Scientist: The target is a bacterial KfrB domain-containing protein, and the binder is a helical minibinder of 89 residues.

The target sequence is: MKERLVVMNGQRVVQTSWGTPDEKNDMVGKANGVKPGVYNLHSASEADKKKSHEGQIVHSDKGAIYQKAGSYLVKHKPSDFDILPFAGSTVKISYSERGRAVTEAASQQQSRGLSR

The starting binder is: SMAEIRRLTREAYRLIAELIQLSKEGRTGSPEAKRKIKRLMEVMAQLNRLGAPFKTQFRLISKILYVGDLFEGSEFFERNLEKFFKSDE

Predicted structure:
Amino acid sequence: MKERLVVMNGQRVVQTSWGTPDEKNDMVGKANGVKPGVYNLHSASEADKKKSHEGQIVHSDKGAIYQKAGSYLVKHKPSDFDILPFAGSTVKISYSERGRAVTEAASQQQSRGLSR
Amino acid sequence: SMAEIRRLTREAYRLIAELIQLSKEGRTGSPEAKRKIKRLMEVMAQLNRLGAPFKTQFRLISKILYVGDLFEGSEFFERNLEKFFKSDE
């Protein structure tokens, strides 16, 4: 089923079945800093756990956390996280050897001496 | 005003219908199609600035994205849609 997030006018709306009688627009929250645009959730790639992924979290639901990483939309499993990143946050997500997600604020300087 | 919002909403739906017809005629790259795409996104920007109801704006965007499917591969369409969303930031 095709599913997309539309962000405009300060709102995030999930649209499904557009152009049919069963069309739905589900207001899922405020934009919360998510850039206006169209995010095709149904076409998101599963996160490669061998890489780190940096970008804005645009949406999350019971099945996935969606991150705009460069030109790609990446989805992560919520069950891999101890603390779920919120929509609007800009984060760097990587994975431990045991497959657990490690989340860092992308705009934060690391206390270990990492510089911008 | 509510009257201006209603007028612009009617214009948006008219433009959508005209773009759909142009697509059926194979004229998605025509100067007429380009003028209507540009005007349609300008109307959407005006509706946004006037505070038109969210449901009205999202219904229109849903139909505009449907037009985008009919205009598959149109860089002109994609750039104008992107410009609209950037103006909403």

Where do they meet?

Colleague: On a set of target strands and their adjoining loops. From binder helix 3, F58 rests on target V6, M8 and V13, with binder I61 and L65 nearby. From helix 4, F84, F85 and D88 gather around target M8. All structures and binding outcomes here are computed predictions, with no experimental measurement behind them.

Scientist: With the starting binder as the current lead, what does D69W do?

Colleague: The predicted effect is strongly negative. Binder D69, in helix 3, only grazes target W18, yet with tryptophan the binder has no reliable placement. That faint contact doesn't explain the loss, though the added bulk or the missing charge might.

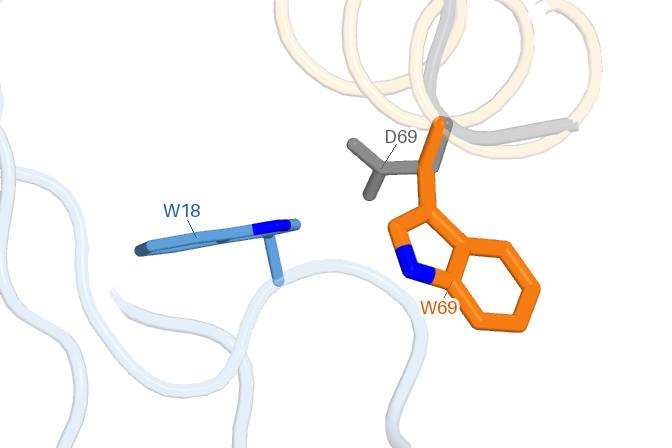
D69W laid onto the earlier design's pose near target W18, with the old side chain gray, the new one orange and target residues blue. Each close-up shows one of several predicted models, with close polar atoms joined by dashes; the discussion ignores those that don't recur across predictions.

Scientist: What about F84I, in helix 4?

Colleague: It is expected to hurt. The phenylalanine lies against target M8, which isoleucine hardly reaches. Binder D88 also loses target P36, while binder Y66 gains target W18. The shorter, branched side chain probably covers the methionine less well than the ring does.

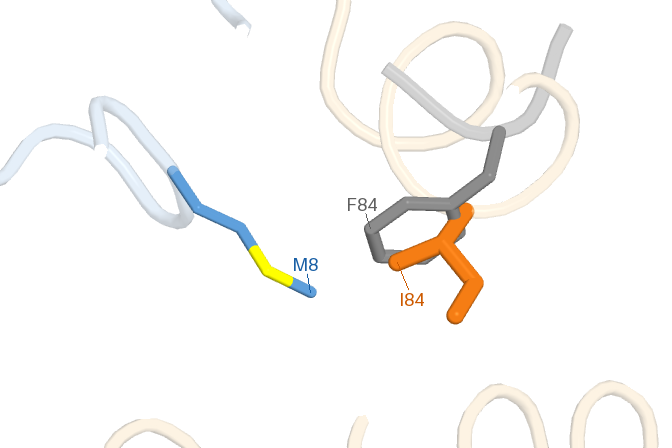
F84I beside target M8.

Scientist: And L65Y, in helix 3?

Colleague: That is expected to hurt badly. Leucine sits against target R4 and V38, whereas the tyrosine variant has no dependable pose. A space that suits leucine may be too tight for a long, rigid ring with a polar tip.

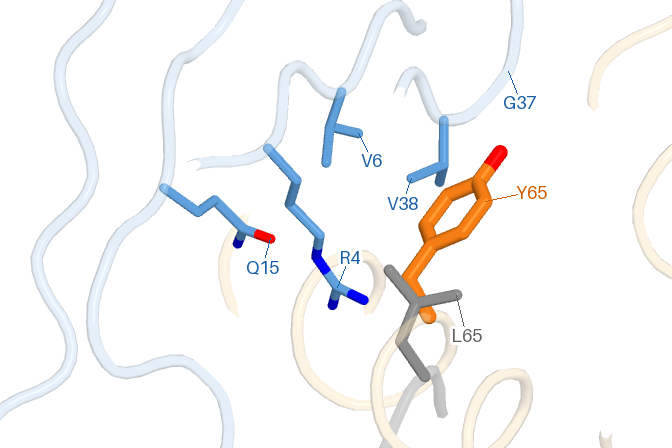
L65Y with target R4, V6, Q15, G37 and V38.

Scientist: How does F85P fare?

Colleague: Its predicted effect is negative. Binder F85 spans target V6, M8, P36, G37 and V38, a largely nonpolar patch, and with proline the binding arrangement becomes uncertain. Proline removes the aromatic ring and, lacking a backbone amide hydrogen, may also disturb helix 4.

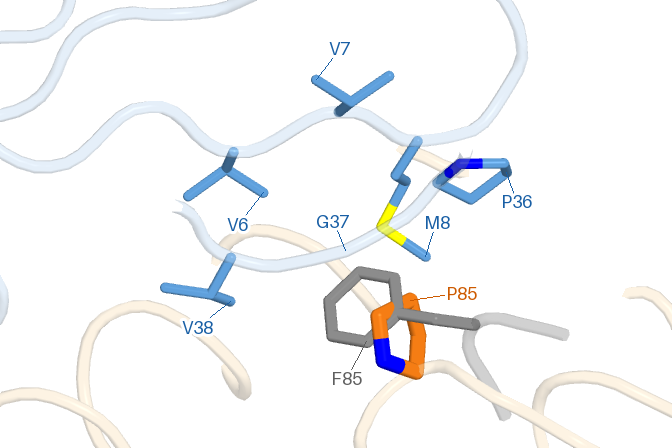
F85P with target V6, V7, M8, P36, G37 and V38.

Scientist: What about F85N at the same position?

Colleague: Here the predicted effect is very negative. The ring's contacts around target M8 and P36 give way to a complex that cannot be modelled with confidence. Asparagine is small and polar, so it is presumably a poor cover for that greasy surface.

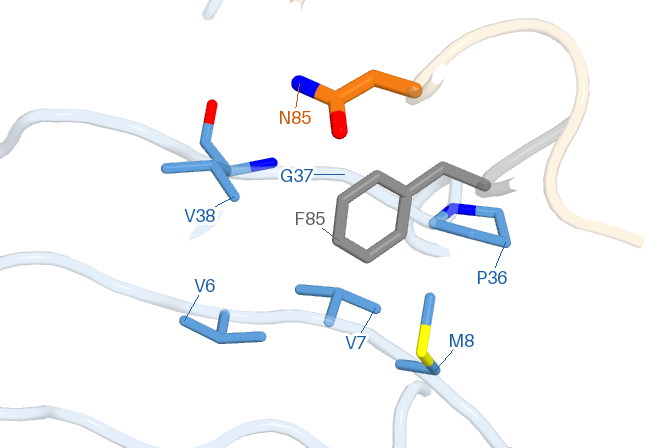
F85N with target V6, V7, M8, P36, G37 and V38.

Scientist: What happens with L65H?

Colleague: It is expected to hurt a great deal. Where leucine meets target R4 and V38, histidine leaves no trustworthy pose. Like tyrosine, it brings a flat ring with polar atoms, which suggests that this spot prefers an aliphatic side chain.

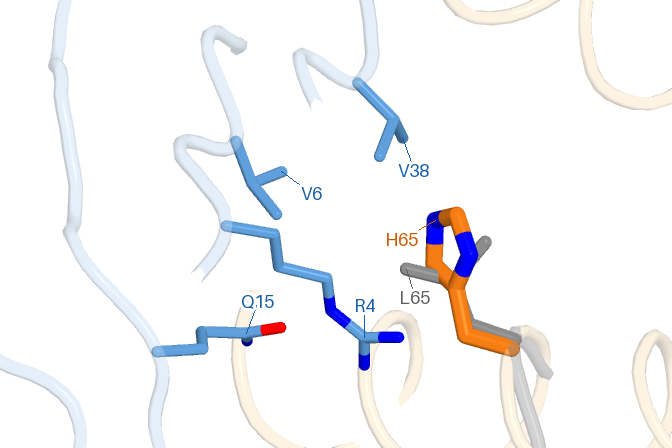
L65H laid onto the earlier design's pose, with target R4, V6, Q15 and V38.

Scientist: And S62E, also in helix 3?

Colleague: A large negative effect is predicted. Binder S62 hydrogen-bonds to target E23, and with glutamate the binder's position is unresolved. A likely reason is that a hydrogen-bond donor becomes a negative charge facing another negative charge.

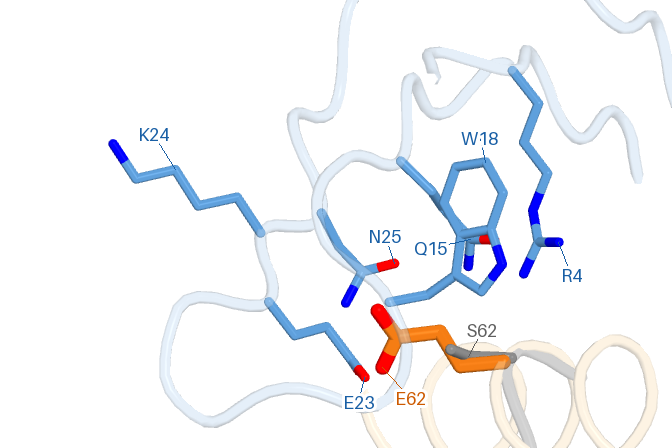
S62E laid onto the earlier design's pose, with target R4, Q15, W18, E23, K24 and N25.

Scientist: What does I61E do?

Colleague: It is expected to hurt severely. This helix 3 isoleucine leans on target M8, and the glutamate variant finds no convincing fit. Burying a carboxylate against methionine would strip away its water without offering a charged partner, which may explain the result.

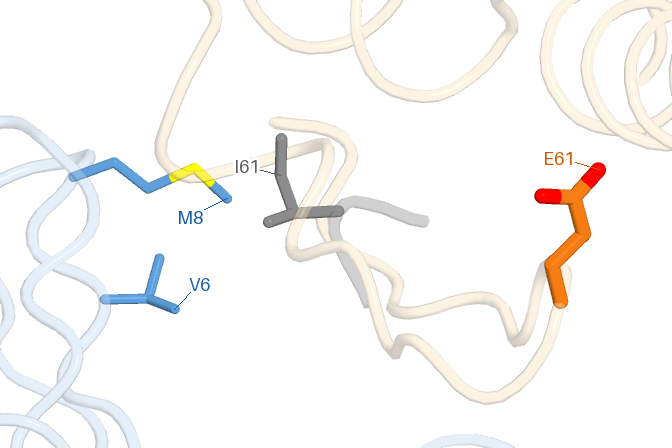
I61E laid onto the earlier design's pose, with target V6 and M8.

Scientist: How about F85T?

Colleague: The predicted effect is negative. Threonine keeps target P36 and G37 and hydrogen-bonds to the G37 backbone, but gives up V6, M8 and V38. The binder shifts: its F58 and F84 leave target M8, and its S62 loses the bond to target E23. Binder F54 moves onto M8, and F58 onto target Q15 and N25. These gains apparently cannot replace the ring's broad coverage.

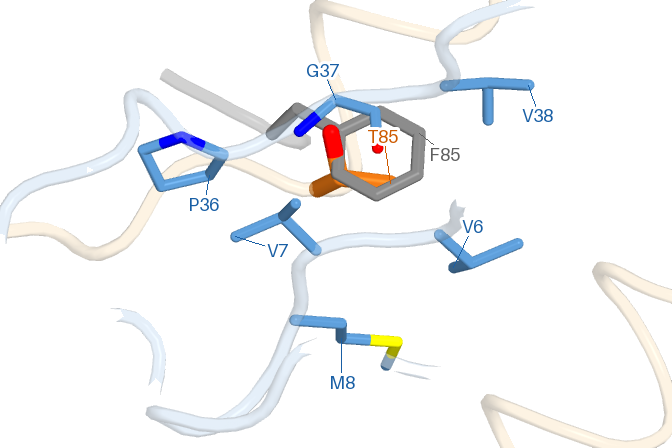
F85T with target V6, V7, M8, P36, G37 and V38.

Scientist: What about Q57M, in helix 3?

Colleague: It is expected to help greatly, and this variant becomes the current lead. Glutamine and methionine both just brush target M8 and N9, so the local contacts don't explain the gain. Further along the helix, binder K63 now meets target G19, and binder L65 and Y66 meet target W18, while L65 leaves target R4. A nonpolar neighbour for M8 may let the helix settle more favorably.

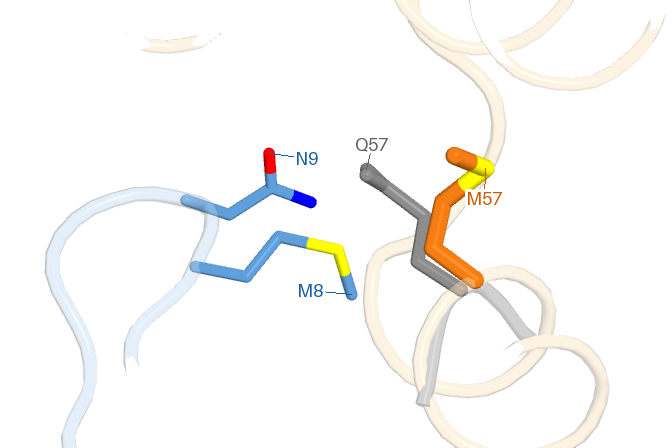
Q57M beside target M8 and N9.

Scientist: With Q57M carried forward, what does L65I do?

Colleague: Its predicted effect is negative. Leucine touches target W18 and V38 in the current lead, and isoleucine keeps V38 but trades W18 for R4. Binder K63 and Y66 lose target G19, and Y66 also loses W18. Since the two side chains are equally large and both nonpolar, shape seems to matter here too.

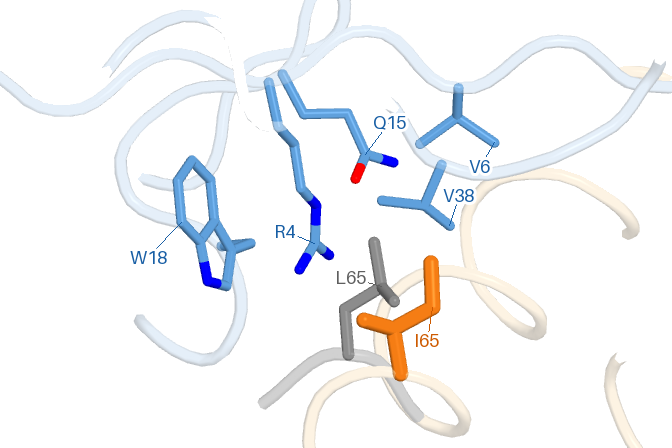
L65I with target R4, V6, Q15, W18 and V38.

Scientist: And D88V, in helix 4?

Colleague: The predicted effect is about neutral, so the current lead stays. Aspartate contacts target M8 and P36 and hydrogen-bonds to the N9 backbone, while valine only skims M8 and P36. Elsewhere, the backbone of binder F58 gains a hydrogen bond to target Q15, and binder D69 rests on target W18, which may offset the loss.

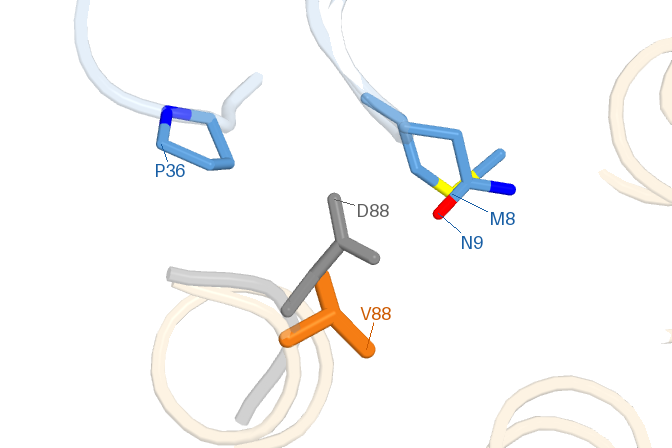
D88V with target M8, N9 and P36.

Scientist: How does N48D, in helix 2, fare?

Colleague: It is expected to make little difference, and it isn't kept. Asparagine is at the edge of contact with target N9, and aspartate has no lasting partner. Binder F54 exchanges target M27 for M8 and N9, binder F58 exchanges target Q11 for Q15, and binder S62 loses its bond to target E23. The changes seem to balance out.

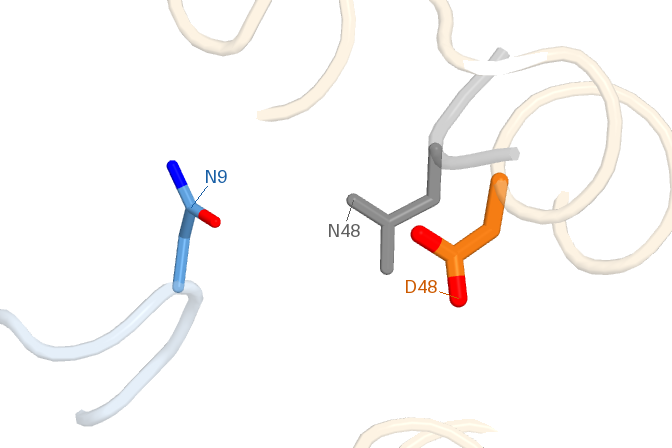
N48D near target N9.

Scientist: What happens with D88E?

Colleague: Predicted binding is essentially unchanged, and the current lead stands. Glutamate retains the bond to the target N9 backbone and the contact with P36, but not M8. Binder F54 gains target N9, and binder F58 swaps target Q11 for Q15 and N25. Binder S62 loses target E23, and binder F85 loses target V6. Together with the valine variant, this suggests that position 88 is fairly tolerant.

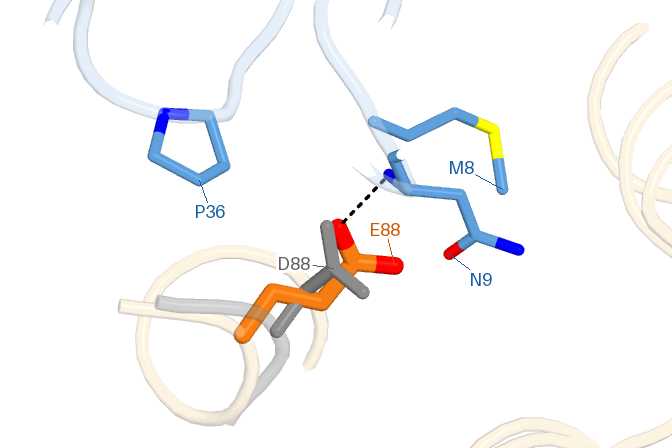
D88E with target M8, N9 and P36.

Scientist: What about F54N, in helix 3?

Colleague: The predicted effect is positive, so F54N joins Q57M in the current lead. Phenylalanine lies on target M27, whereas asparagine hydrogen-bonds to target N9. Binder N48 also bonds to N9, and the backbone of binder F58 to target Q15. An amide can both donate and accept hydrogen bonds, which plausibly suits this polar edge better than a ring does.

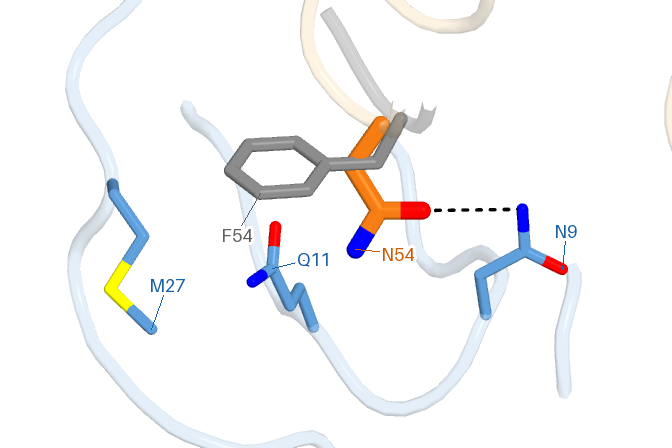
F54N with target N9, Q11 and M27.

Scientist: On that background, what does S62H do?

Colleague: It is expected to help, and it is carried into the current lead. Serine touches target W18 and hydrogen-bonds to E23. Histidine nestles against target Q15, W18 and E23, bonds to the T16 backbone, and bonds to W18 through both its side chain and its backbone. Binder K63 moves from target G19 to E23, binder L65 regains target R4, and binder D69 trades a hydrogen bond with W18 for contact with target K2. The ring probably fills more space than serine while still donating a hydrogen bond, without glutamate's negative charge.

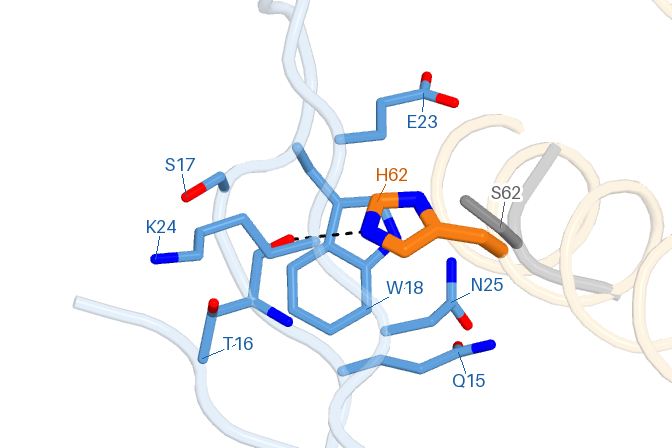
S62H with target Q15, T16, S17, W18, E23, K24 and N25.

Scientist: And F58R, in helix 3?

Colleague: The predicted effect is sharply negative. Binder F58 covers target V6, M8, Q11 and V13, with its backbone bonded to Q15, and the arginine variant cannot be placed reliably. A flexible, charged side chain is probably a poor match for this mostly hydrophobic strand surface.

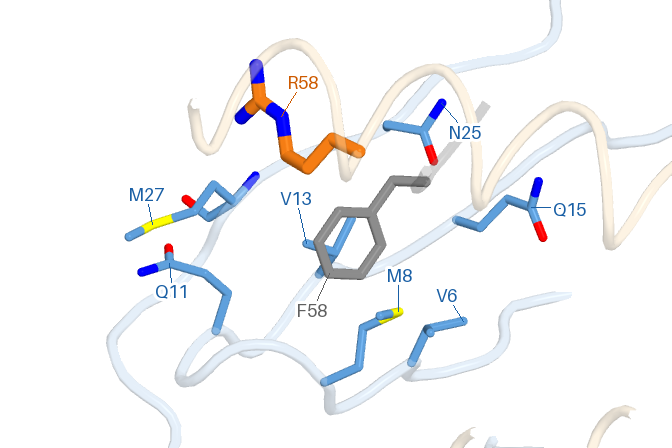
F58R with target V6, M8, Q11, V13, Q15, N25 and M27.

Scientist: Which design comes out best overall?

Colleague: The variant F54N/Q57M/S62H, whose predicted binding is far better than the starting binder's and whose interface is modelled with confidence.

Its sequence is: SMAEIRRLTREAYRLIAELIQLSKEGRTGSPEAKRKIKRLMEVMAQLNRLGAPNKTMFRLIHKILYVGDLFEGSEFFERNLEKFFKSDE

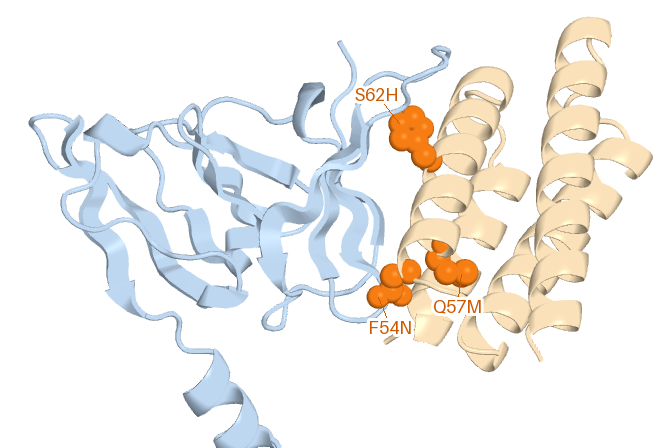
The whole final complex, with the target pale blue, the binder pale orange and the side chains of F54N/Q57M/S62H as orange spheres.

Scientist: So what does this target want from a binder?

Colleague: The predictions favor a hydrophobic centre over target V6 and M8, made of phenylalanines at binder positions 58, 84 and 85, isoleucine at 61 and methionine at 57. Beside it, they favor leucine at 65, fitted against target R4, W18 and V38.

Around that centre, they favor matched polar groups: asparagine at binder position 54 for target N9, and histidine at 62 for target T16, W18 and E23. Binder D69 forms salt bridges with target K2 and R4 in the final model, a possible reason to keep it acidic. Binder position 88 accepts valine or glutamate, and 48 accepts aspartate, with little predicted change.

The binder edits to avoid are those that put charge into the centre at 58 or 61, glutamate at 62 facing target E23, or tryptophan at 69. The predictions also disfavor polar rings or isoleucine at 65, and smaller side chains in place of the aromatic rings at 84 and 85.